Side-chain replacements in a nanobody against Ruminococcus HPr

The target was HPr, a phosphocarrier protein of the bacterial phosphotransferase system, from Ruminococcus. The binder was a nanobody, numbered sequentially along its chain rather than by an antibody scheme. All structures and effects on binding described here were predicted by computer, not measured in a laboratory.

Target sequence: MFSVPVSIKDKKEMIDMFETLAHFPDTVMMLRNGDNTVDAHSLMGFFTIDEKMPIELLLESEPDDNLKQAISKFAFVNA

Starting design: EVQLVESGGGLVQAGGSLRLSCVASGIVDGLEFMAWYRQPPGNERDWVATILRRHTAYADSVKGRFTVSRDNAKNTLYLQMNSLEPEDTATYYCWDYLDEIWGQGTLVTVSS

Predicted complex (target, then binder):
């Protein structure tokens, strides 16, 4: 399990993040938001995220270069 | 100044169909992320369906029977409800994620 902190400021950035992650439908990704953990591809789960609380992106393994570049604007992963 | 107005509710027989509309006014930042909820009489408000751009998701209880769609030219969100059952009886609300605004609701009654 690989955990990446997410930096987003408002609901518009949340929408952009969801859309970005949706480009990787075969990659298993979860969002952890306090005590709440949801499938990153689930729209229902996405509604439960409070953008004013810390968000972590959870991956099964370290992201490859394509995923790393795609998420770089809201999640910083060491090269 | 953002308003959501639902319409299309009414009395329908089990097995019937209705199409609900949610017309948005005063919205400038787009209706990118919208949802339908319903509140059965005497119960809590339950999620029904969500649309984010082209992505859609549905509650298990309505999957295959309900379809959410959007008409950008009319600034309108739709919920097509088919094969209605008495359990679908509720006030249906649309929700705008960005503005955190509910509509006033439209009542759907499904008789057996």
């Amino acid at each position: 399990m690989f955990s990446v902190p997410v930096s987003i400021k408002d609901k518009k950035e949340m929408i952009d993040m969801f859309e970005t992650l949706a480009h990787f439908p075969d990659t298993v990704m979860m969002l952890r938001n306090g005590d709440n953990t949801v499938d990153a591809h689930s729209l229902m789960g996405f509604f439960t995220i409070d953008e004013k609380m810390p968000i972590e992106l959870l991956l099964e393994s370290e992201p490859d270069d394509n995923l790393k570049q795609a998420i770089s604007k809201f999640a910083f992963v060491n090269a | 100044e953002v308003q959501l107005v639902e319409s299309g509710g009414g009395l329908v027989q089990a097995g019937g169909s209705l199409r609900l509309s949610c017309v948005a006014s005063g919205i400038v930042d787009g209706l990118e992320f919208m949802a339908w909820y319903r509140q059965p009489p005497g119960n809590e408000r339950d999620w029904v369906a969500t649309i984010l751009r082209r992505h859609t998701a549905y509650a298990d209880s309505v999957k295959g029977r309900f379809t959410v769609s959007r008409d950008n030219a009319k600034n309108t969100l739709y919920l097509q409800m088919n094969s209605l059952e008495p359990e679908d009886t509720a006030t249906y609300y649309c929700w705008d994620y960005l503005d955190e605004i509910w509509g006033q609701g439209t009542l759907v009654t499904v008789s057996s």

The starting design sat against a helical face of the target. Binder F33 in CDR1 touched target I15, F46 and F47, and framework residues Y37 and W47 also met target F47. In CDR2, binder L52 lay against target I15, F18 and L43, while R53 formed salt bridges with target D16 and E19. CDR3 reached target K11, K12, I15 and F47. Every replacement below was made in the binder, on the running best of the time.

Design 1. Y97L replaced a CDR3 tyrosine that rested on target K11, I15 and F47. In the prediction, Y97L seemed to diminish affinity, and the starting design remained the running best. No reliable pose emerged. Leucine, shorter and lacking a polar tip, may have suited the neighborhood of the charged K11 poorly.

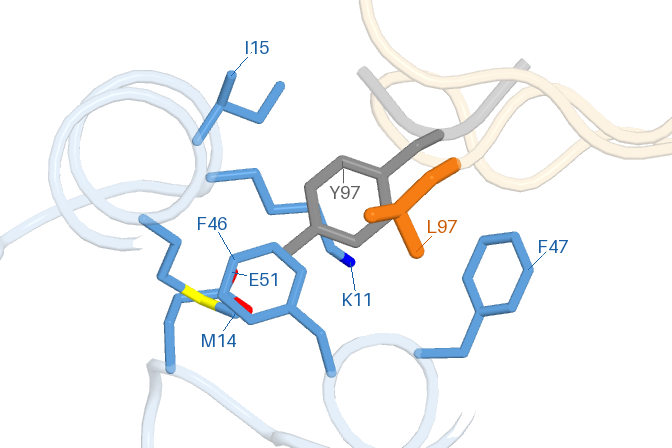
Y97L near target K11, I15 and F47, with the old side chain gray, the new one orange and target residues blue. Each close-up shows one of several predicted models, with close polar atoms joined by dashes; the text goes by what most predictions agree on, which may be fewer bonds.

Design 2. M34I+L52H+T56S spanned CDR1 and CDR2. Binder M34 had no consistent target contact, L52 lay against target I15, F18 and L43, and T56 grazed L43. Here the replacements lowered predicted binding and were dropped. The complex could not be placed with confidence. A polar histidine among hydrophobic target side chains was a plausible cause, although it was not tested alone.

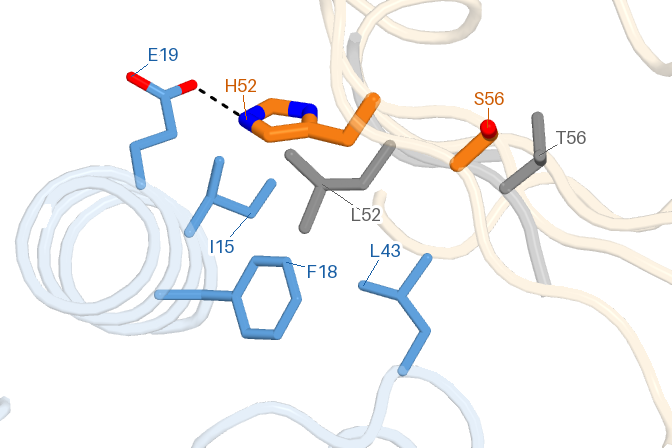
L52H and T56S with target I15, F18, E19 and L43.

Design 3. H55Y+Y97E+L98V altered CDR2 and CDR3. Binder H55 touched target F18 and hydrogen-bonded to E19, Y97 rested on K11, I15 and F47, and L98 on K11, K12 and I15. Predicted affinity following these replacements, with the running best as reference, increased, and all three were carried forward. Y55 lay against target F18, E19 and A22. E97 kept contact with F47 and engaged K11 through packing, a salt bridge and a backbone hydrogen bond. V98 only brushed K11 and I15, and binder E100 stopped packing against K11. The new charge pair and the broader ring at 55 may both have helped, but their shares could not be separated.

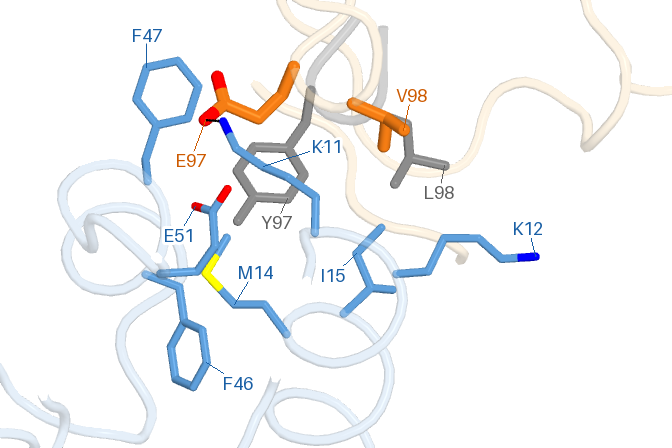
Y97E and L98V with target K11, K12, I15 and F47.

Design 4. A35P replaced a CDR1 alanine that touched target F47. A35P seemed to diminish computed affinity sharply and was discarded. No dependable pose was found. Proline restricts the backbone and cannot donate a backbone hydrogen bond, so it may have distorted the strand that faced F47.

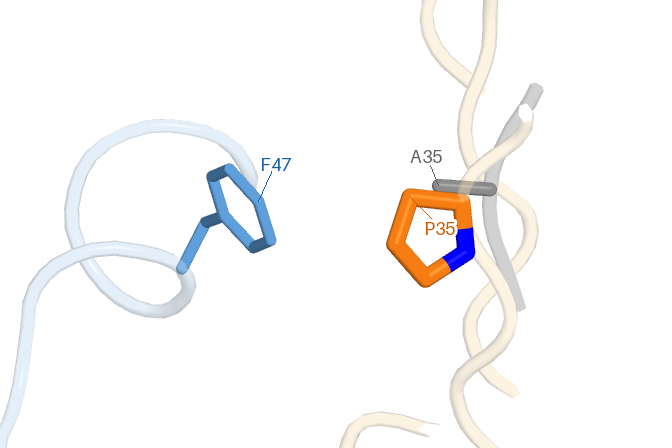
A35P beside target F47.

Design 5. L52A+R54N+E100Y changed the leucine on target I15, F18 and L43, an arginine paired with target E19, and a glutamate paired with target K11 but close to the like-charged E51. Here the set greatly lowered predicted binding, so the running best stood. The model gave no trustworthy pose. Alanine probably left the hydrophobic patch underfilled, though the removal of salt-bridging side chains could also have mattered.

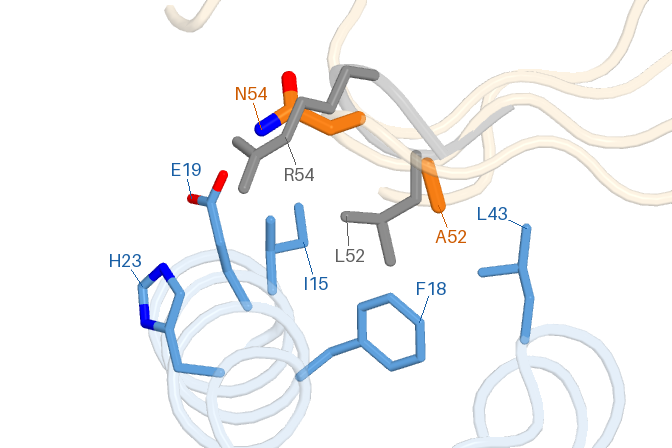
L52A and R54N laid onto the earlier design's pose, with target I15, F18, E19 and L43.

Design 6. T50A shortened a CDR2 threonine that by then touched only target L43. Following T50A, modelled affinity increased greatly over the running best, and the replacement was kept. A50 touched both L43 and F47. Binder F33 gained contact with target M14 and F46, while binder Y37 lost F47. Removing a branched, partly polar side chain probably let the hydrophobic surfaces settle closer together, so a smaller residue improved the fit of a neighbor.

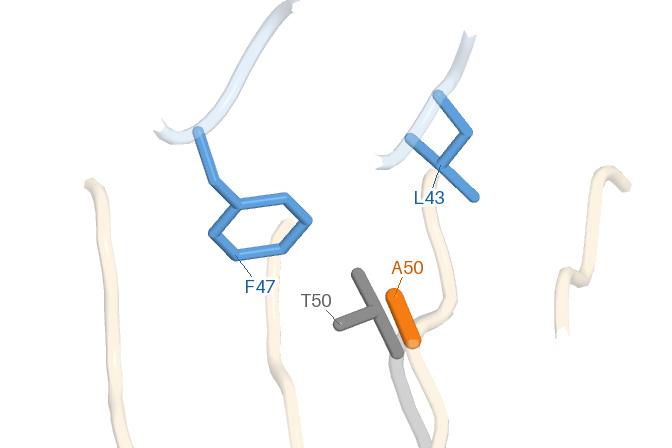
T50A with target L43 and F47.

Design 7. M34Y+I51V+R53T involved two marginal contacts, binder M34 with target F47 and I51 with L43, along with R53, which lay on target I15 and paired with D16 and E19. The combination seemed to diminish predicted affinity severely and was set aside. With no confident placement, the contacts offered no explanation. Positions 34 and 51 usually point into a nanobody's core, so disturbed internal packing was one possibility.

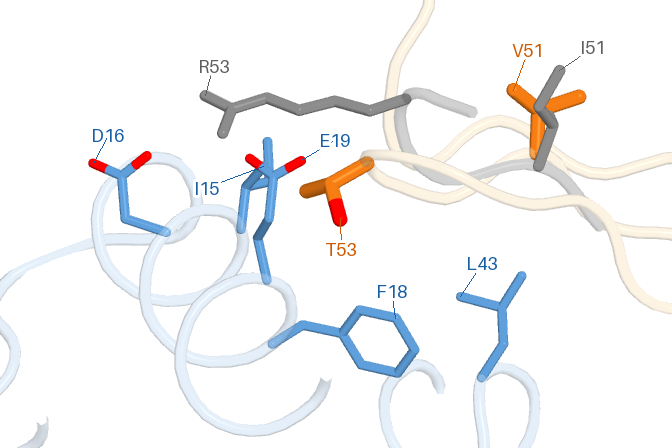
R53T and I51V laid onto the earlier design's pose, with target I15, D16, E19 and L43.

Design 8. F33M+L52I+D99E touched all three CDRs. Binder F33 rested on target M14, I15, F46 and F47, L52 on I15, F18 and L43, and D99 had no lasting contact. Here the replacements raised predicted binding, and the design became the running best. M33 kept the partners of the phenylalanine, I52 added F47 to those of the leucine, and E99 stayed clear of the target. Binder E100 packed on K11 again, while A50 lost L43. A flexible methionine and a differently branched isoleucine may have fitted the hydrophobic surface more closely, but no replacement could be credited individually.

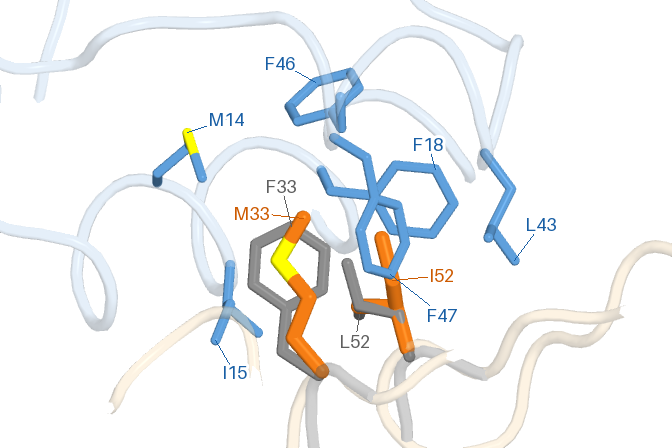
F33M and L52I with target M14, I15, F18, L43, F46 and F47.

Design 9. D29E+I52K+R53K changed binder D29, then without a steady partner, I52, which lay on target I15, F18, L43 and F47, and R53, the partner of D16 and E19. Against the running best, computed affinity following these replacements decreased steeply, and none was retained. The pose was uncertain. The other two replacements conserved charge, so the likeliest problem was lysine at 52, since burying a charge among hydrophobic groups is costly.

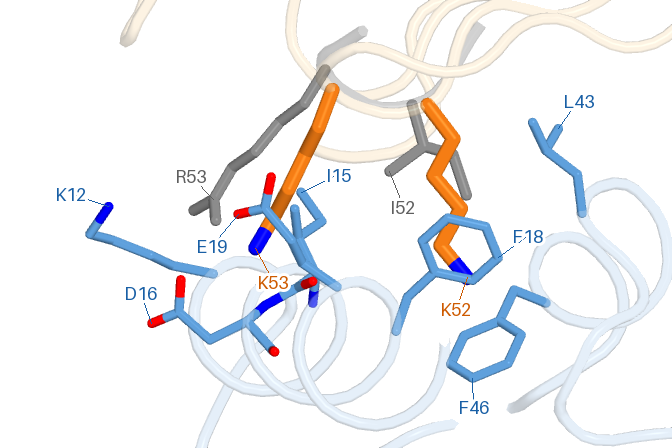
I52K and R53K laid onto the earlier design's pose, with target I15, D16, F18, E19 and L43.

Design 10. R54Y replaced the CDR2 arginine that formed a salt bridge with target E19. In the model, R54Y seemed to leave affinity about intact, and the running best kept its arginine. Y54 made no persistent target contact. The salt bridge apparently added little, perhaps because it was exposed to water and binder R53 also paired with E19. This made R54N a less likely cause of the loss in design 5.

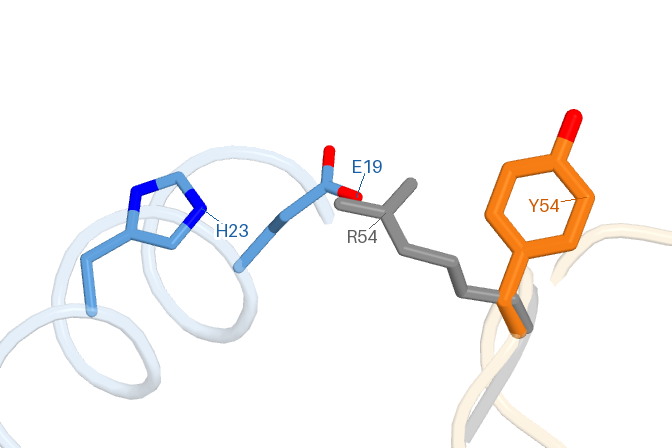
R54Y with target E19 and H23.

Design 11. I52L+R53S+A57S lay wholly in CDR2. Binder I52 touched target I15, F18, L43 and F47, R53 met I15, D16 and E19, and A57 touched L43. Here the changes lowered modelled binding and were not adopted. L52 no longer reached F47, S53 made only a hydrogen bond to E19, and S57 stayed on L43. Binder M33 also lost target M14. Looser hydrophobic packing could have explained the decline, though the missing salt bridges and the new hydroxyl beside L43 were not ruled out.

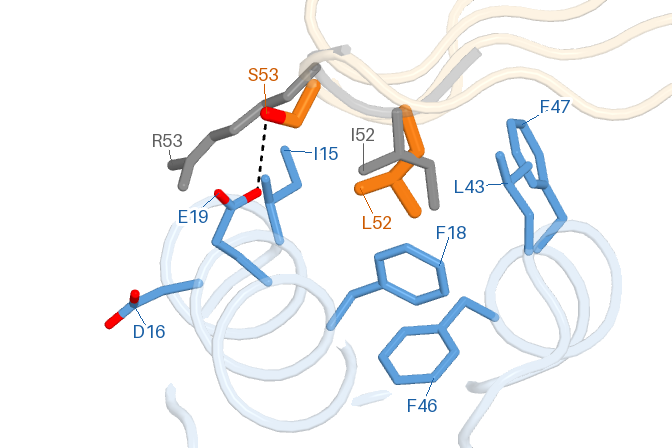
I52L and R53S with target I15, D16, F18, E19, L43 and F47.

Design 12. A35P+R53L+E97Q replaced the alanine on target F47, the arginine on I15, D16 and E19, and the glutamate that touched F47 and paired with K11. Predicted affinity following this set fell far below that of the running best, which was unchanged. No convincing pose was obtained. A35P alone had done as much in design 4, so the result said little about the other two replacements.

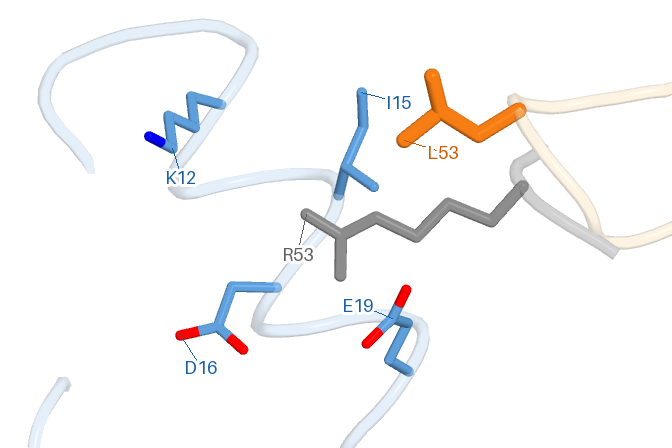
R53L with target K12, I15, D16 and E19.

Design 13. M33L+E97A+V98L changed the methionine on target M14, I15, F46 and F47, the glutamate on K11 and F47, and a valine that skimmed K11 and I15. Together they seemed to diminish computed affinity markedly and were rejected. The binder had no well-defined position. Alanine could not form the salt bridge with K11, and leucine had less reach than methionine, so either could have contributed.

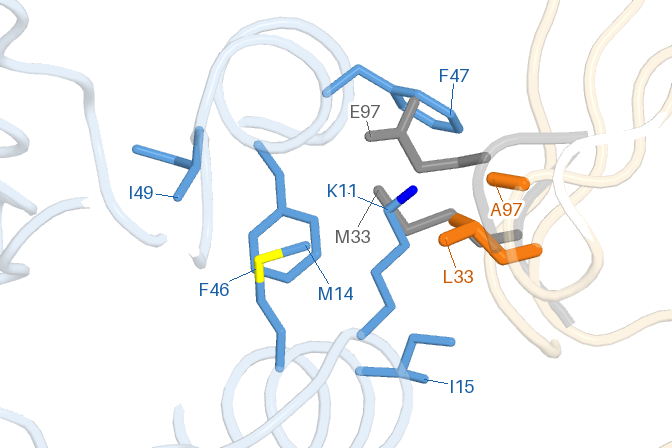
M33L and E97A with target K11, M14, I15, F46 and F47.

Design 14. M33L alone replaced the CDR1 methionine that contacted target M14, I15, F46 and F47. Here M33L lowered predicted binding by a wide margin, and methionine stayed. L33 held I15 and F47 but lost M14 and F46, and binder E100 no longer packed on K11. Hydrophobicity was evidently not enough. Both phenylalanine and methionine had reached M14 and F46, whereas the shorter, forked leucine apparently could not. This replacement could also have accounted for design 13.

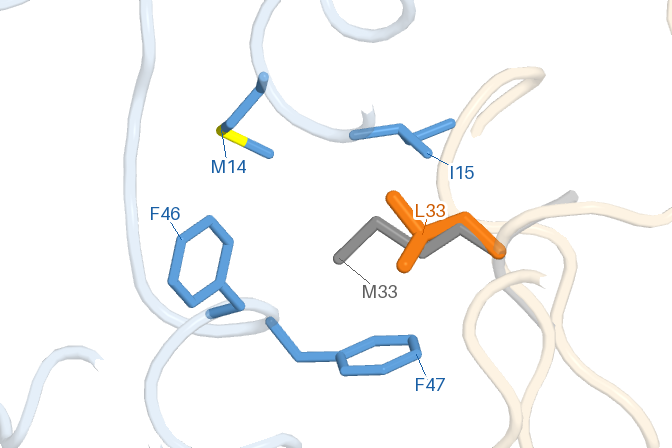
M33L with target M14, I15, F46 and F47.

Design 15. I51F+R53Y+T56V altered CDR2, where binder I51 grazed target L43 and F47, R53 engaged I15, D16 and E19, and T56 grazed L43. Modelled affinity following the replacements, relative to the running best, decreased greatly, and they were dropped. No reliable pose was available to show why. The added aromatic rings might have crowded the loop and displaced binder I52.

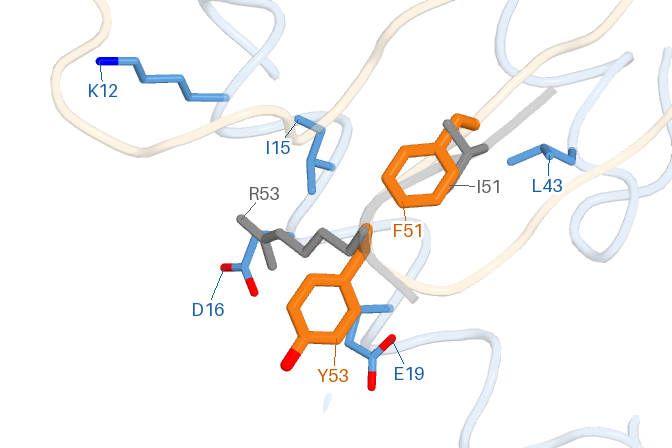
R53Y and I51F with target I15, D16, E19 and L43.

Design 16. A35W put the largest side chain in place of the alanine touching target F47. A35W seemed to diminish predicted affinity strongly and was not kept. W35 touched target M44 and F47, but the pose shifted. Binder D29 gained a salt bridge with target K12, M33 met K11, and Y55 met L43. Meanwhile M33 lost M14 and F46, and A50 lost F47. The indole probably pushed the binder out of its close fit, and the new contacts did not compensate.

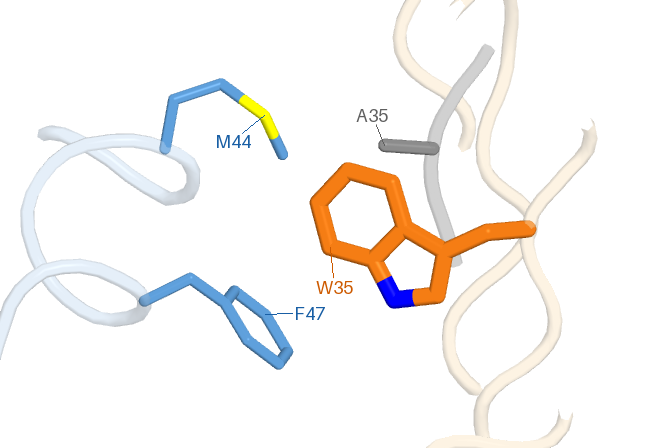
A35W with target M44 and F47.

Design 17. A35F placed a smaller aromatic ring at the same alanine facing target F47. Here A35F lowered computed binding substantially, leaving the running best in place. F35 still touched F47, but binder M33 lost target M14 and F46, and I52 lost F18. As with tryptophan, bulk at 35 appeared to hold neighboring side chains away from their partners.

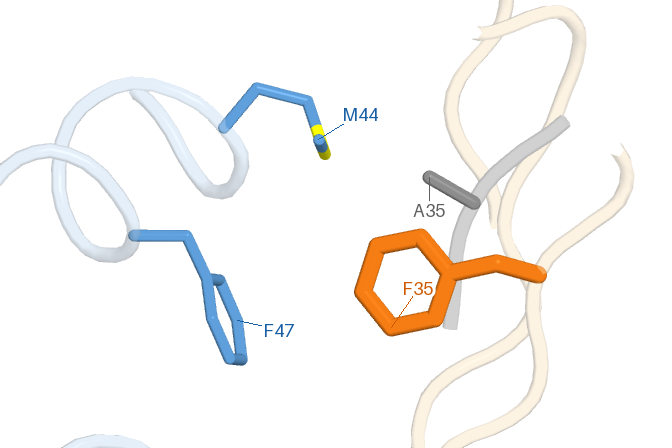
A35F with target M44 and F47.

Design 18. R53L replaced the arginine that lay on target I15 and formed salt bridges with D16 and E19. Predicted affinity following R53L was roughly maintained, and the running best was retained. L53 packed against I15 and E19, while binder Y55 lost its contact with E19. The salt bridges therefore seemed dispensable when a hydrophobic side chain still covered I15. Loss of this charge alone was thus unlikely to explain designs 7, 11, 12 and 15.

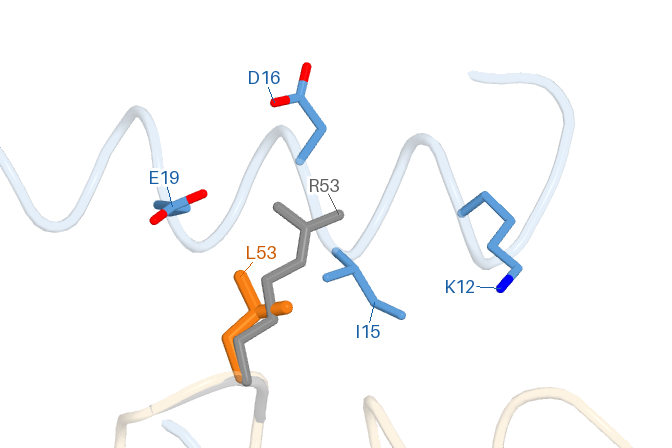
R53L with target K12, I15, D16 and E19.

The overall best was design 8, which carried F33M+T50A+L52I+H55Y+Y97E+L98V+D99E. Its interface was modelled with confidence, and it was predicted to bind far better than the starting design.

Final sequence: EVQLVESGGGLVQAGGSLRLSCVASGIVDGLEMMAWYRQPPGNERDWVAAIIRRYTAYADSVKGRFTVSRDNAKNTLYLQMNSLEPEDTATYYCWDEVEEIWGQGTLVTVSS

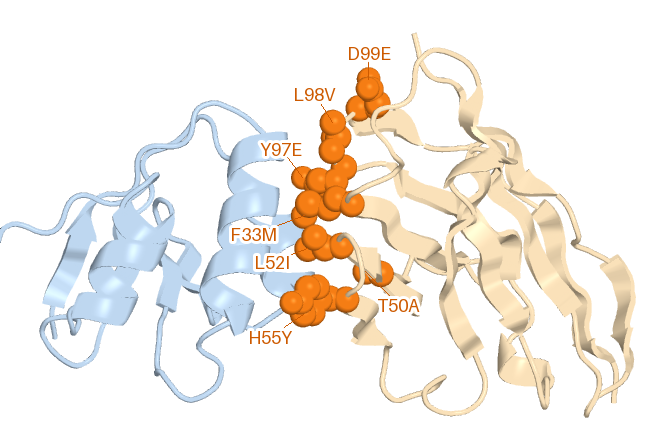
The final complex, with the target pale blue, the binder pale orange and side chains that differ from the start as orange spheres.

The predictions favored a close fit to the hydrophobic patch of target M14, I15, F18, L43, F46 and F47. Binder position 33 needed a hydrophobic side chain able to reach M14 and F46, as methionine and phenylalanine did, and position 52 did best in designs with isoleucine. Small alanines at 35 and 50 apparently left room for target F47, which binder W95 also touched, while binder W47 and A57 covered target M44 and L43.

At the rim, the favored design had tyrosine at 55 against target F18, E19 and A22, and glutamate at 97 paired with target K11, though neither was tested alone. The arginines at 53 and 54 could each be exchanged, for leucine and tyrosine respectively, at little predicted cost. The predictions argued against proline or aromatic bulk at 35, a return to threonine at 50, and leucine at 33 or 97. On the weaker evidence of combined replacements, they also disfavored a polar, charged or very small side chain at 52.